Interviewer: How does a binder cover a greasy patch of helices while accommodating the charged and polar groups around it? That is the problem posed by this MmcQ/YjbR family DNA-binding protein from Planctomycetota.

The target sequence: MSPSAYRKLALALPETIEHEHMGHPDFRVGGRIFATLRPDAGLGMVRLFPAQQAEFVTQAPKVFSPVPGGWGQRGATYILLKPARAASVKAALLTAWLNTAPAKLIKKFQSGQ

The starting minibinder, 63 residues long: DDEKEAAKILLAIAQQQAQRLMKEPKPSKEQVKELVKFVERVVKINPKARPLVKRVVKWLKSQ

In silico complex, binder last:
Amino acid sequence: MSPSAYRKLALALPETIEHEHMGHPDFRVGGRIFATLRPDAGLGMVRLFPAQQAEFVTQAPKVFSPVPGGWGQRGATYILLKPARAASVKAALLTAWLNTAPAKLIKKFQSGQ
Amino acid sequence: DDEKEAAKILLAIAQQQAQRLMKEPKPSKEQVKELVKFVERVVKINPKARPLVKRVVKWLKSQ
């Protein structure tokens, strides 16, 4: 998928705010980063727990890889966007958003059915 | 559709996280809290996670 399609999927998550640092968009919920985008590299990044990261990497190793170093050891995960399928990217973004979103927002998400 | 497929993937992620932690001889309090929080949130999106919630609760009581 394109960087712009990834950006659209990230912003579709409730109360997500886009911020930019050094020309790289980041996506926040409750003031916390759950995902980033490097449009020039064709890479997304999502903040997962290590066990979640392992499962994404196992299921799609051509798409998902750990960020190098300590960030990757803590679960930060690259998404190679070009071969990535929309359902897989949606799931990864949603996982990171669920890990990061404040409890108050999660209650509102459920009641807003 | 992509929304239903994403919900299936989300459930599979939660199931694998739980399975890995249940195999740990001495799971950390932080890992348990992370699992419980995530599984509770997943069931709000995919009700098919309800059996997984029950398994996690039963496992916690057996610890």
């Amino acid at each position: 998928m394109s960087p712009s399609a990834y950006r659209k999927l990230a912003l579709a998550l409730p109360e997500t705010i886009e911020h930019e640092h050094m020309g790289h968009p980041d996506f926040r919920v409750g003031g916390r980063i759950f995902a980033t985008l490097r449009p020039d590299a064709g890479l997304g990044m999502v903040r997962l727990f290590p066990a979640q990261q392992a499962e994404f990497v196992t299921q799609a190793p051509k798409v998902f890889s750990p960020v190098p170093g300590g960030w990757g050891q803590r679960g930060a995960t690259y998404i190679l966007l070009k071969p990535a399928r929309a359902a897989s990217v949606k799931a990864a973004l949603l996982t990171a958003w669920l890990n990061t979103a404040p409890a108050k927002l999660i209650k509102k998400f459920q009641s807003g059915q | 559709d992509d929304e239903k497929e994403a919900a299936k993937i989300l459930l599979a992620i939660a199931q694998q996280q739980a399975q890995r932690l249940m195999k740990e001889p001495k799971p950390s309090k932080e890992q348990v809290k992370e699992l419980v929080k995530f599984v509770e949130r997943v069931v709000k999106i995919n009700p098919k996670a309800r059996p997984l919630v029950k398994r996690v609760v039963k496992w916690l009581k057996s610890q």

Designer: Every structure and binding effect here is computed rather than measured. Edited residues are always the binder's, and the partners they touch are the target's. Each mutant is compared with the incumbent, the best design so far.

Interviewer: What comes of leucine in place of Ile13, arginine in place of Lys23 and valine in place of Glu40?

Designer: Only Ile13 has steady partners: Gln52, Glu55 and Phe56. The mutant underperforms in silico. Leucine adds Thr95, but binder Ile9 loses Phe56 and binder Leu10 loses Leu98, suggesting that the different branching disturbs neighbouring packing.

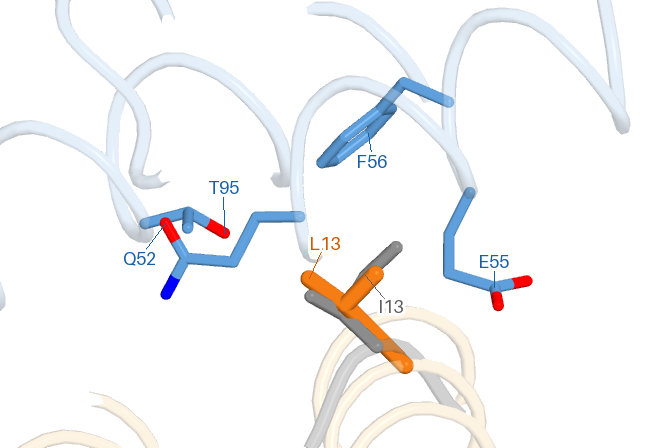
Leucine in place of Ile13 near target Gln52, Glu55, Phe56 and Thr95, with the old side chain gray, the new orange and the target blue. Throughout, dashed lines are the polar contacts of just the one model drawn; the discussion ignores those that don't recur across predictions.

Interviewer: And methionine in place of Asp2, serine in place of Ile13 and tyrosine in place of Glu34?

Designer: Besides Ile13's contacts, this involves Asp2's with Ala87 and Lys90, and Glu34's with Phe49. The calculation strongly disfavors it. No reliable pose emerges; serine may be too small and polar to cover target Phe56.

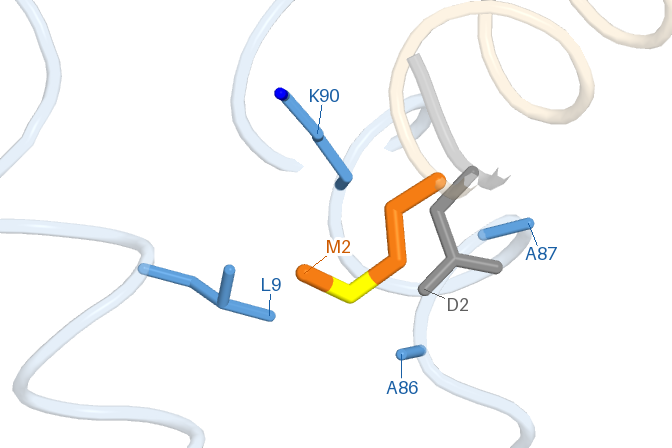
Methionine in place of Asp2, beside target Ala86, Ala87 and Lys90.

Interviewer: What about leucine in place of Ala6, methionine in place of Glu34 and phenylalanine in place of Arg41?

Designer: Ala6 touches Ala91, Glu34 touches Phe49, and Arg41, on the second helix, hydrogen-bonds to the backbone of Leu98 and Ala101. The modelled interface deteriorates. All three replacements find additional partners, but phenylalanine cannot make those hydrogen bonds, and binder Glu3 loses its salt bridge to Lys90. The added packing apparently fails to compensate.

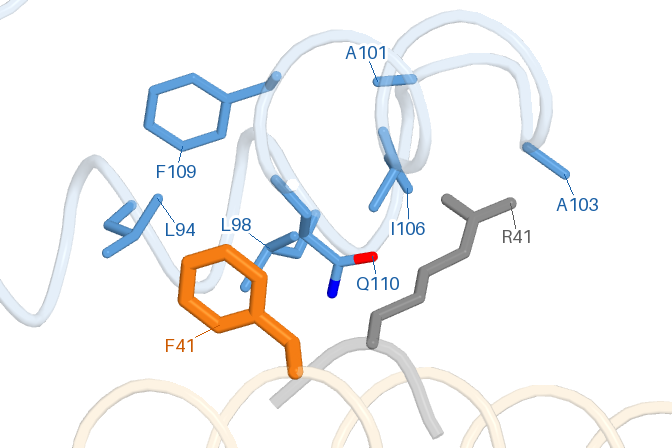
Phenylalanine in place of Arg41, among target Leu94, Leu98, Ala101 and Phe109.

Interviewer: Valine in place of Ala6, tyrosine in place of Ile13 and aspartate in place of Ile45?

Designer: Ala6 and Ile13 line the first helix's contact face, while Ile45 rests against Leu94, Leu98 and Phe109. Expected affinity falls sharply. The pose is uncertain, but burying a charge among those hydrophobic residues is probably costly.

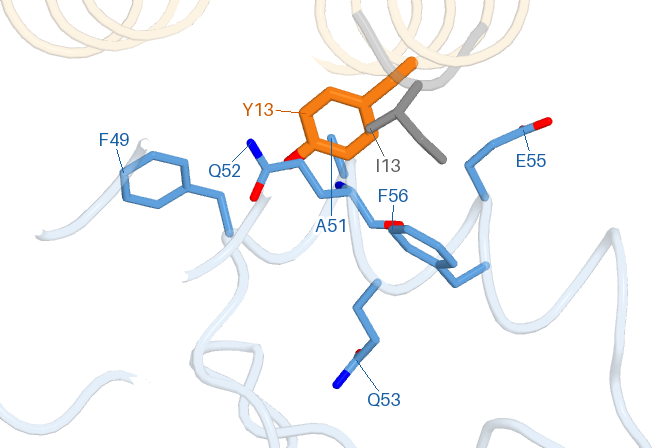
Tyrosine in place of Ile13, overlaid on the incumbent's pose near target Gln52, Glu55 and Phe56.

Interviewer: How about phenylalanine in place of Glu34, leucine in place of Phe38 and serine in place of Arg41?

Designer: Phe38 covers Thr95 and Leu98, between Glu34 on Phe49 and Arg41 on the target backbone. This mutant is heavily disfavored by the calculation, with no dependable placement. Shortening two side chains plausibly uncovers target Leu98.

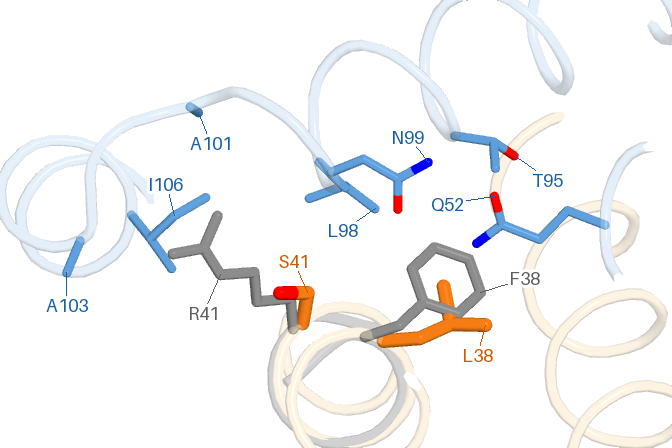
Serine in place of Arg41 and leucine in place of Phe38, overlaid on the incumbent's pose near target Thr95, Leu98 and Ala101.

Interviewer: And leucine in place of Asp2, arginine in place of Lys44 and serine in place of Pro47?

Designer: Asp2 meets Ala87 and Lys90, Lys44 meets Ile106 and Gln110, and Pro47 has no steady partner. The modelled interface improves, and all three edits carry forward. Leu2 adds Ala86, while Arg44 retains only Ile106. Leucine may suit the two alanines better than a carboxylate does, though its contribution is not isolated.

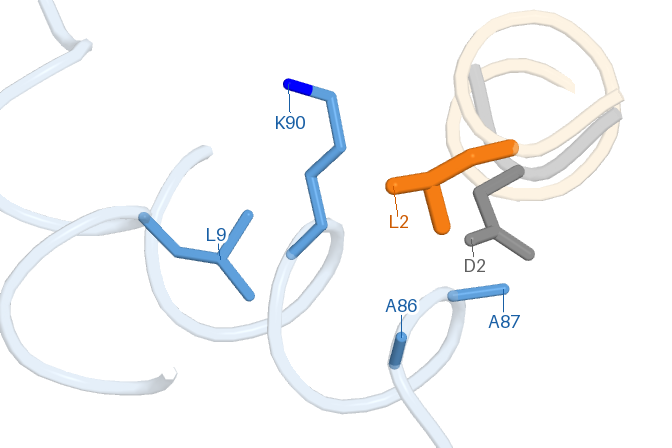
Leucine in place of Asp2, beside target Ala86, Ala87 and Lys90.

Interviewer: What follows from alanine in place of Leu2, lysine in place of Leu10 and phenylalanine in place of Arg20?

Designer: Leu2 covers those alanines, Leu10 contacts Leu94, Thr95 and Leu98, and Arg20 pairs with Glu55. Predicted affinity drops steeply. No trustworthy pose results; a buried lysine and a forfeited salt bridge could both contribute.

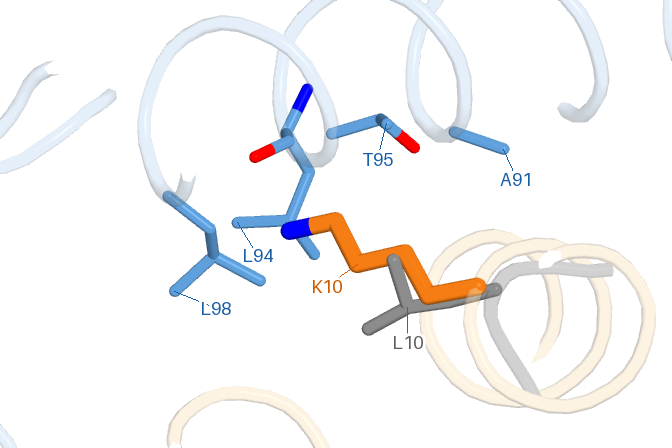
Lysine in place of Leu10, overlaid on the incumbent's pose near target Leu94, Thr95 and Leu98.

Interviewer: Isoleucine in place of Leu2, histidine in place of Ile9 and tyrosine in place of Arg41?

Designer: Ile9 touches Phe56 and Ala91 and shares Ala87 with Leu2; Arg41 holds the target backbone. The mutant badly underperforms in silico. Its placement is unresolved, but histidine's polarity and the loss of arginine's hydrogen bonds are plausible causes.

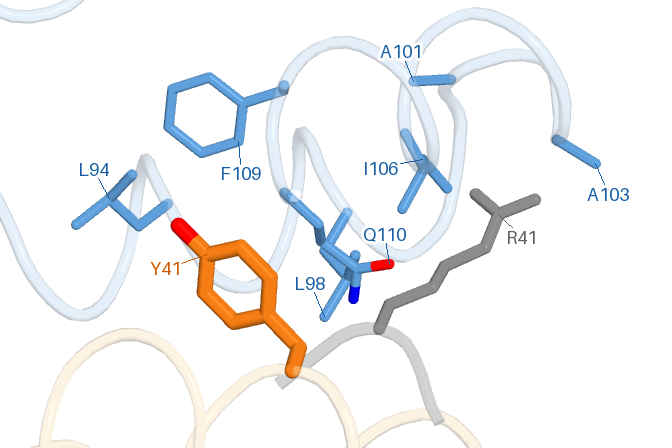
Tyrosine in place of Arg41, among target Leu98, Ala101, Ile106 and Phe109.

Interviewer: What about tryptophan in place of Glu5, methionine in place of Ala6 and phenylalanine in place of Gln17?

Designer: Glu5 pairs with Arg85, Ala6 touches Lys90, and Gln17 hydrogen-bonds to Gln52. The modelled interface deteriorates markedly. The binder shifts, with Trp5 on Lys90 and Met6 reaching Leu13, Pro14 and Leu94, while Phe17 lacks the hydrogen bond. The added bulk may not fit the earlier arrangement.

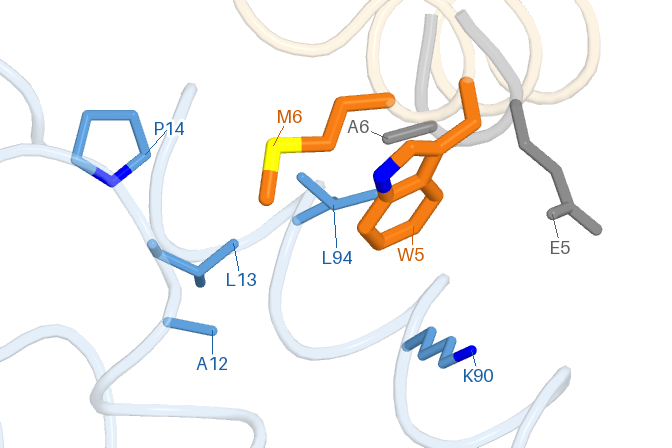
Methionine in place of Ala6 and tryptophan in place of Glu5 near target Leu13, Pro14, Lys90 and Leu94, with the incumbent overlaid on the mutant's pose.

Interviewer: And valine in place of Ile13, phenylalanine in place of Glu34 and isoleucine in place of Val42?

Designer: Ile13 spans Gln52, Glu55 and Phe56, Glu34 meets Phe49, and Val42 grazes Leu98. The calculation strongly disfavors this combination. Phe34 and Ile42 keep those partners, but Val13 and binder Gln17 both lose Gln52, so valine may be too short.

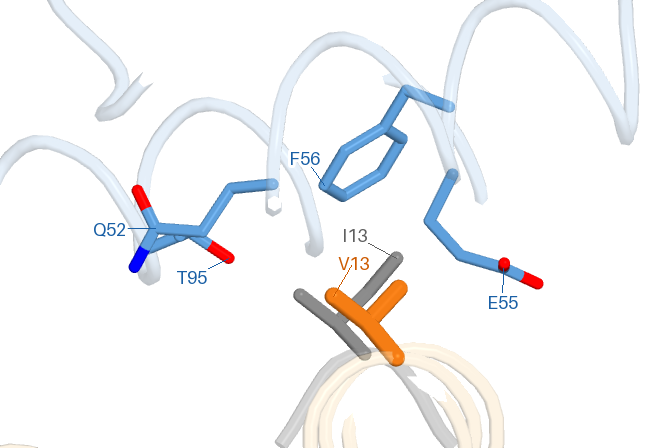
Valine in place of Ile13, near target Gln52, Glu55 and Phe56.

Interviewer: Leucine in place of Gln17, aspartate in place of Glu34 and tyrosine in place of Phe38?

Designer: Gln17 bonds to Gln52, Glu34 touches Phe49, and Phe38 covers Thr95 and Leu98. These edits are expected to reduce affinity greatly. Leu17 packs without the hydrogen bond and Asp34 keeps Phe49. Tyr38 and binder Leu10 both lose Leu98, perhaps loosening the hydrophobic centre.

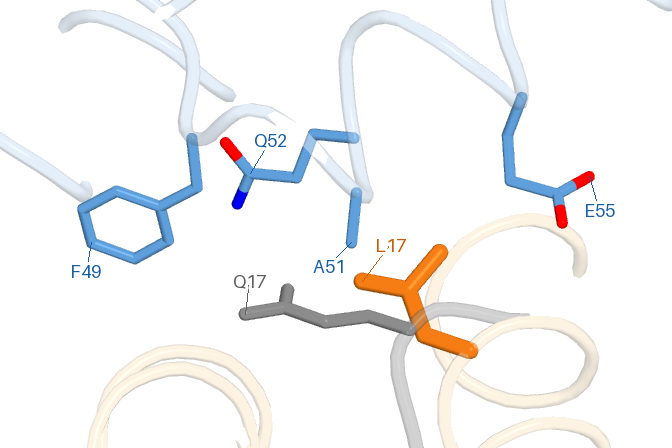
Leucine in place of Gln17, near target Ala51, Gln52 and Glu55.

Interviewer: How about valine in place of both Ile13 and Ile45, with leucine in place of Phe38?

Designer: Together the originals cover Phe56, Leu94, Leu98 and Phe109. In silico, the mutant falls far behind and has no convincing pose. Three smaller side chains probably leave gaps, despite remaining hydrophobic.

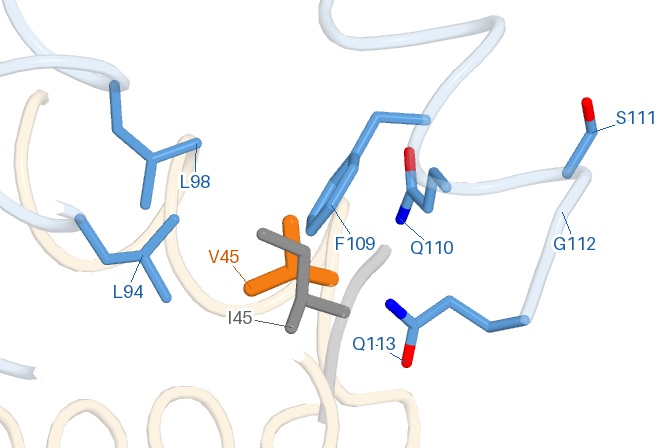
Valine in place of Ile45, facing target Leu94, Leu98 and Phe109.

Interviewer: And isoleucine in place of Leu2, phenylalanine in place of Ile13 and leucine in place of Ile45?

Designer: Their partners include Ala86, Phe56 and Phe109, respectively. Computed affinity is much lower. Without a reliable pose, contacts cannot explain why, although shape may matter as much as greasiness.

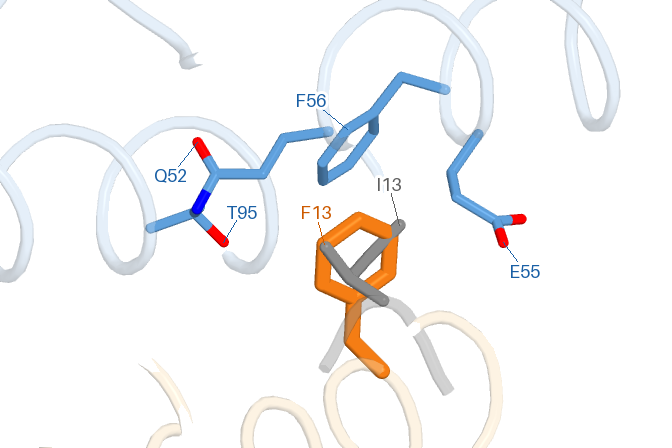
Phenylalanine in place of Ile13, near target Gln52, Glu55 and Phe56.

Interviewer: Tyrosine in place of Leu2, methionine in place of Leu10 and arginine in place of Ile13?

Designer: These first-helix residues lie against Ala87, Leu94 and Phe56, among others. The mutant is strongly disfavored by the calculation, and its geometry is uncertain. Arginine may suit target Phe56 poorly, even with Glu55 nearby.

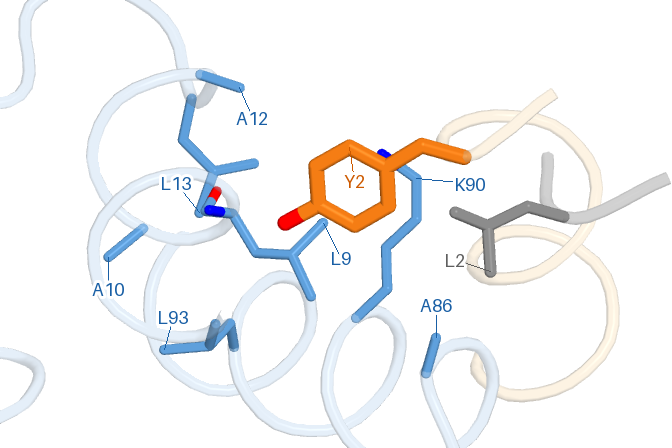
Tyrosine in place of Leu2, overlaid on the incumbent's pose near target Leu9, Ala86 and Lys90.

Interviewer: What comes of valine in place of Leu10, tryptophan in place of Phe38 and methionine in place of Arg44?

Designer: Leu10 and Phe38 share Thr95 and Leu98, and Arg44 touches Ile106. The modelled interface deteriorates severely. Val10 meets Ala91 and Leu94, Trp38 keeps both partners, and Met44 adds Lys107 and a backbone hydrogen bond to Gln110. However, binder Glu3 and Gln17 lose their polar bonds, possibly because tryptophan nudges the first helix.

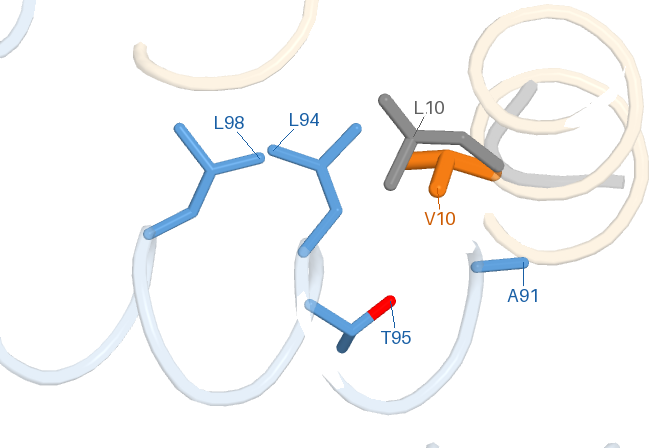
Valine in place of Leu10, facing target Ala91, Leu94, Thr95 and Leu98.

Interviewer: And valine in place of Leu10, leucine in place of Val42 and lysine in place of Arg50?

Designer: Leu10 contacts Leu94, Thr95 and Leu98, Val42 grazes Leu98, and Arg50 has no steady partner. This mutant outperforms the incumbent in silico, and its edits are kept. Val10 again meets Ala91 and Leu94, Leu42 and Lys50 only brush Leu98 and Gln113, and binder Gln17 loses packing. These contacts do not explain the gain. Since Val10 also appears in the previous mutant, the accompanying edits evidently matter.

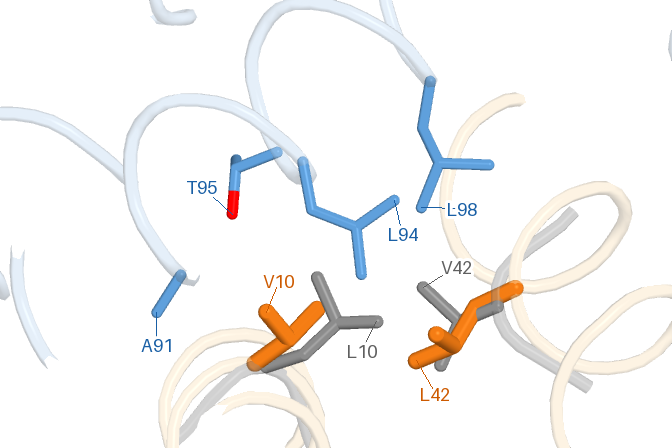
Valine in place of Leu10 and leucine in place of Val42, near target Ala91, Leu94 and Leu98.

Interviewer: Which design is best overall?

Designer: That one, which the calculation favors far above the start, with a confidently predicted interface. It carries Leu2, Val10, Leu42, Arg44, Ser47 and Lys50.

Its sequence: DLEKEAAKIVLAIAQQQAQRLMKEPKPSKEQVKELVKFVERLVRINSKAKPLVKRVVKWLKSQ

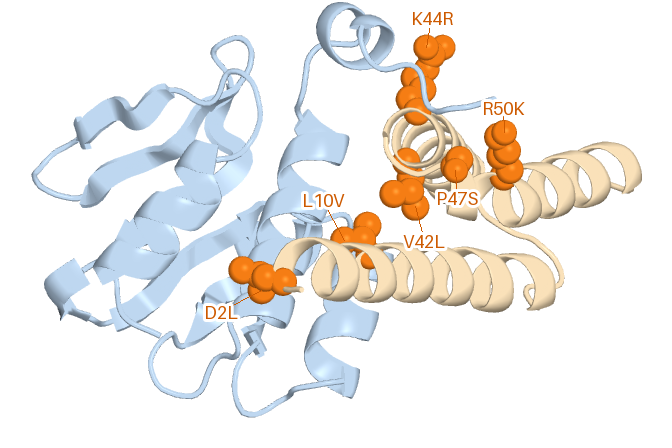
The whole final complex, target pale blue and binder pale orange, with side chains that differ from the start as orange spheres.

Interviewer: So what does this target want from a binder?

Designer: The predictions favor two helices with closely fitted hydrophobic faces. On the first, Leu2, a small Ala6, Ile9 and Val10 follow the target helix from Ala86 to Leu94, and Ile13 covers target Phe56. On the second, Phe38 and Ile45 cover target Leu94, Leu98 and Phe109. Around them, binder Glu5 and Arg20 pair with target Arg85 and Glu55, binder Lys37 and Arg41 hydrogen-bond to the target backbone, and the long Arg44 lies on target Ile106.

Because the edits come in groups, individual preferences remain inferences. Still, every mutant replacing binder Ile13, Glu34, Phe38, Arg41 or Ile45 is disfavored. The predictions argue against charge in the hydrophobic centre, shrinking several central side chains together, bulk at binder position 6, and trading hydrogen bonds for extra grease.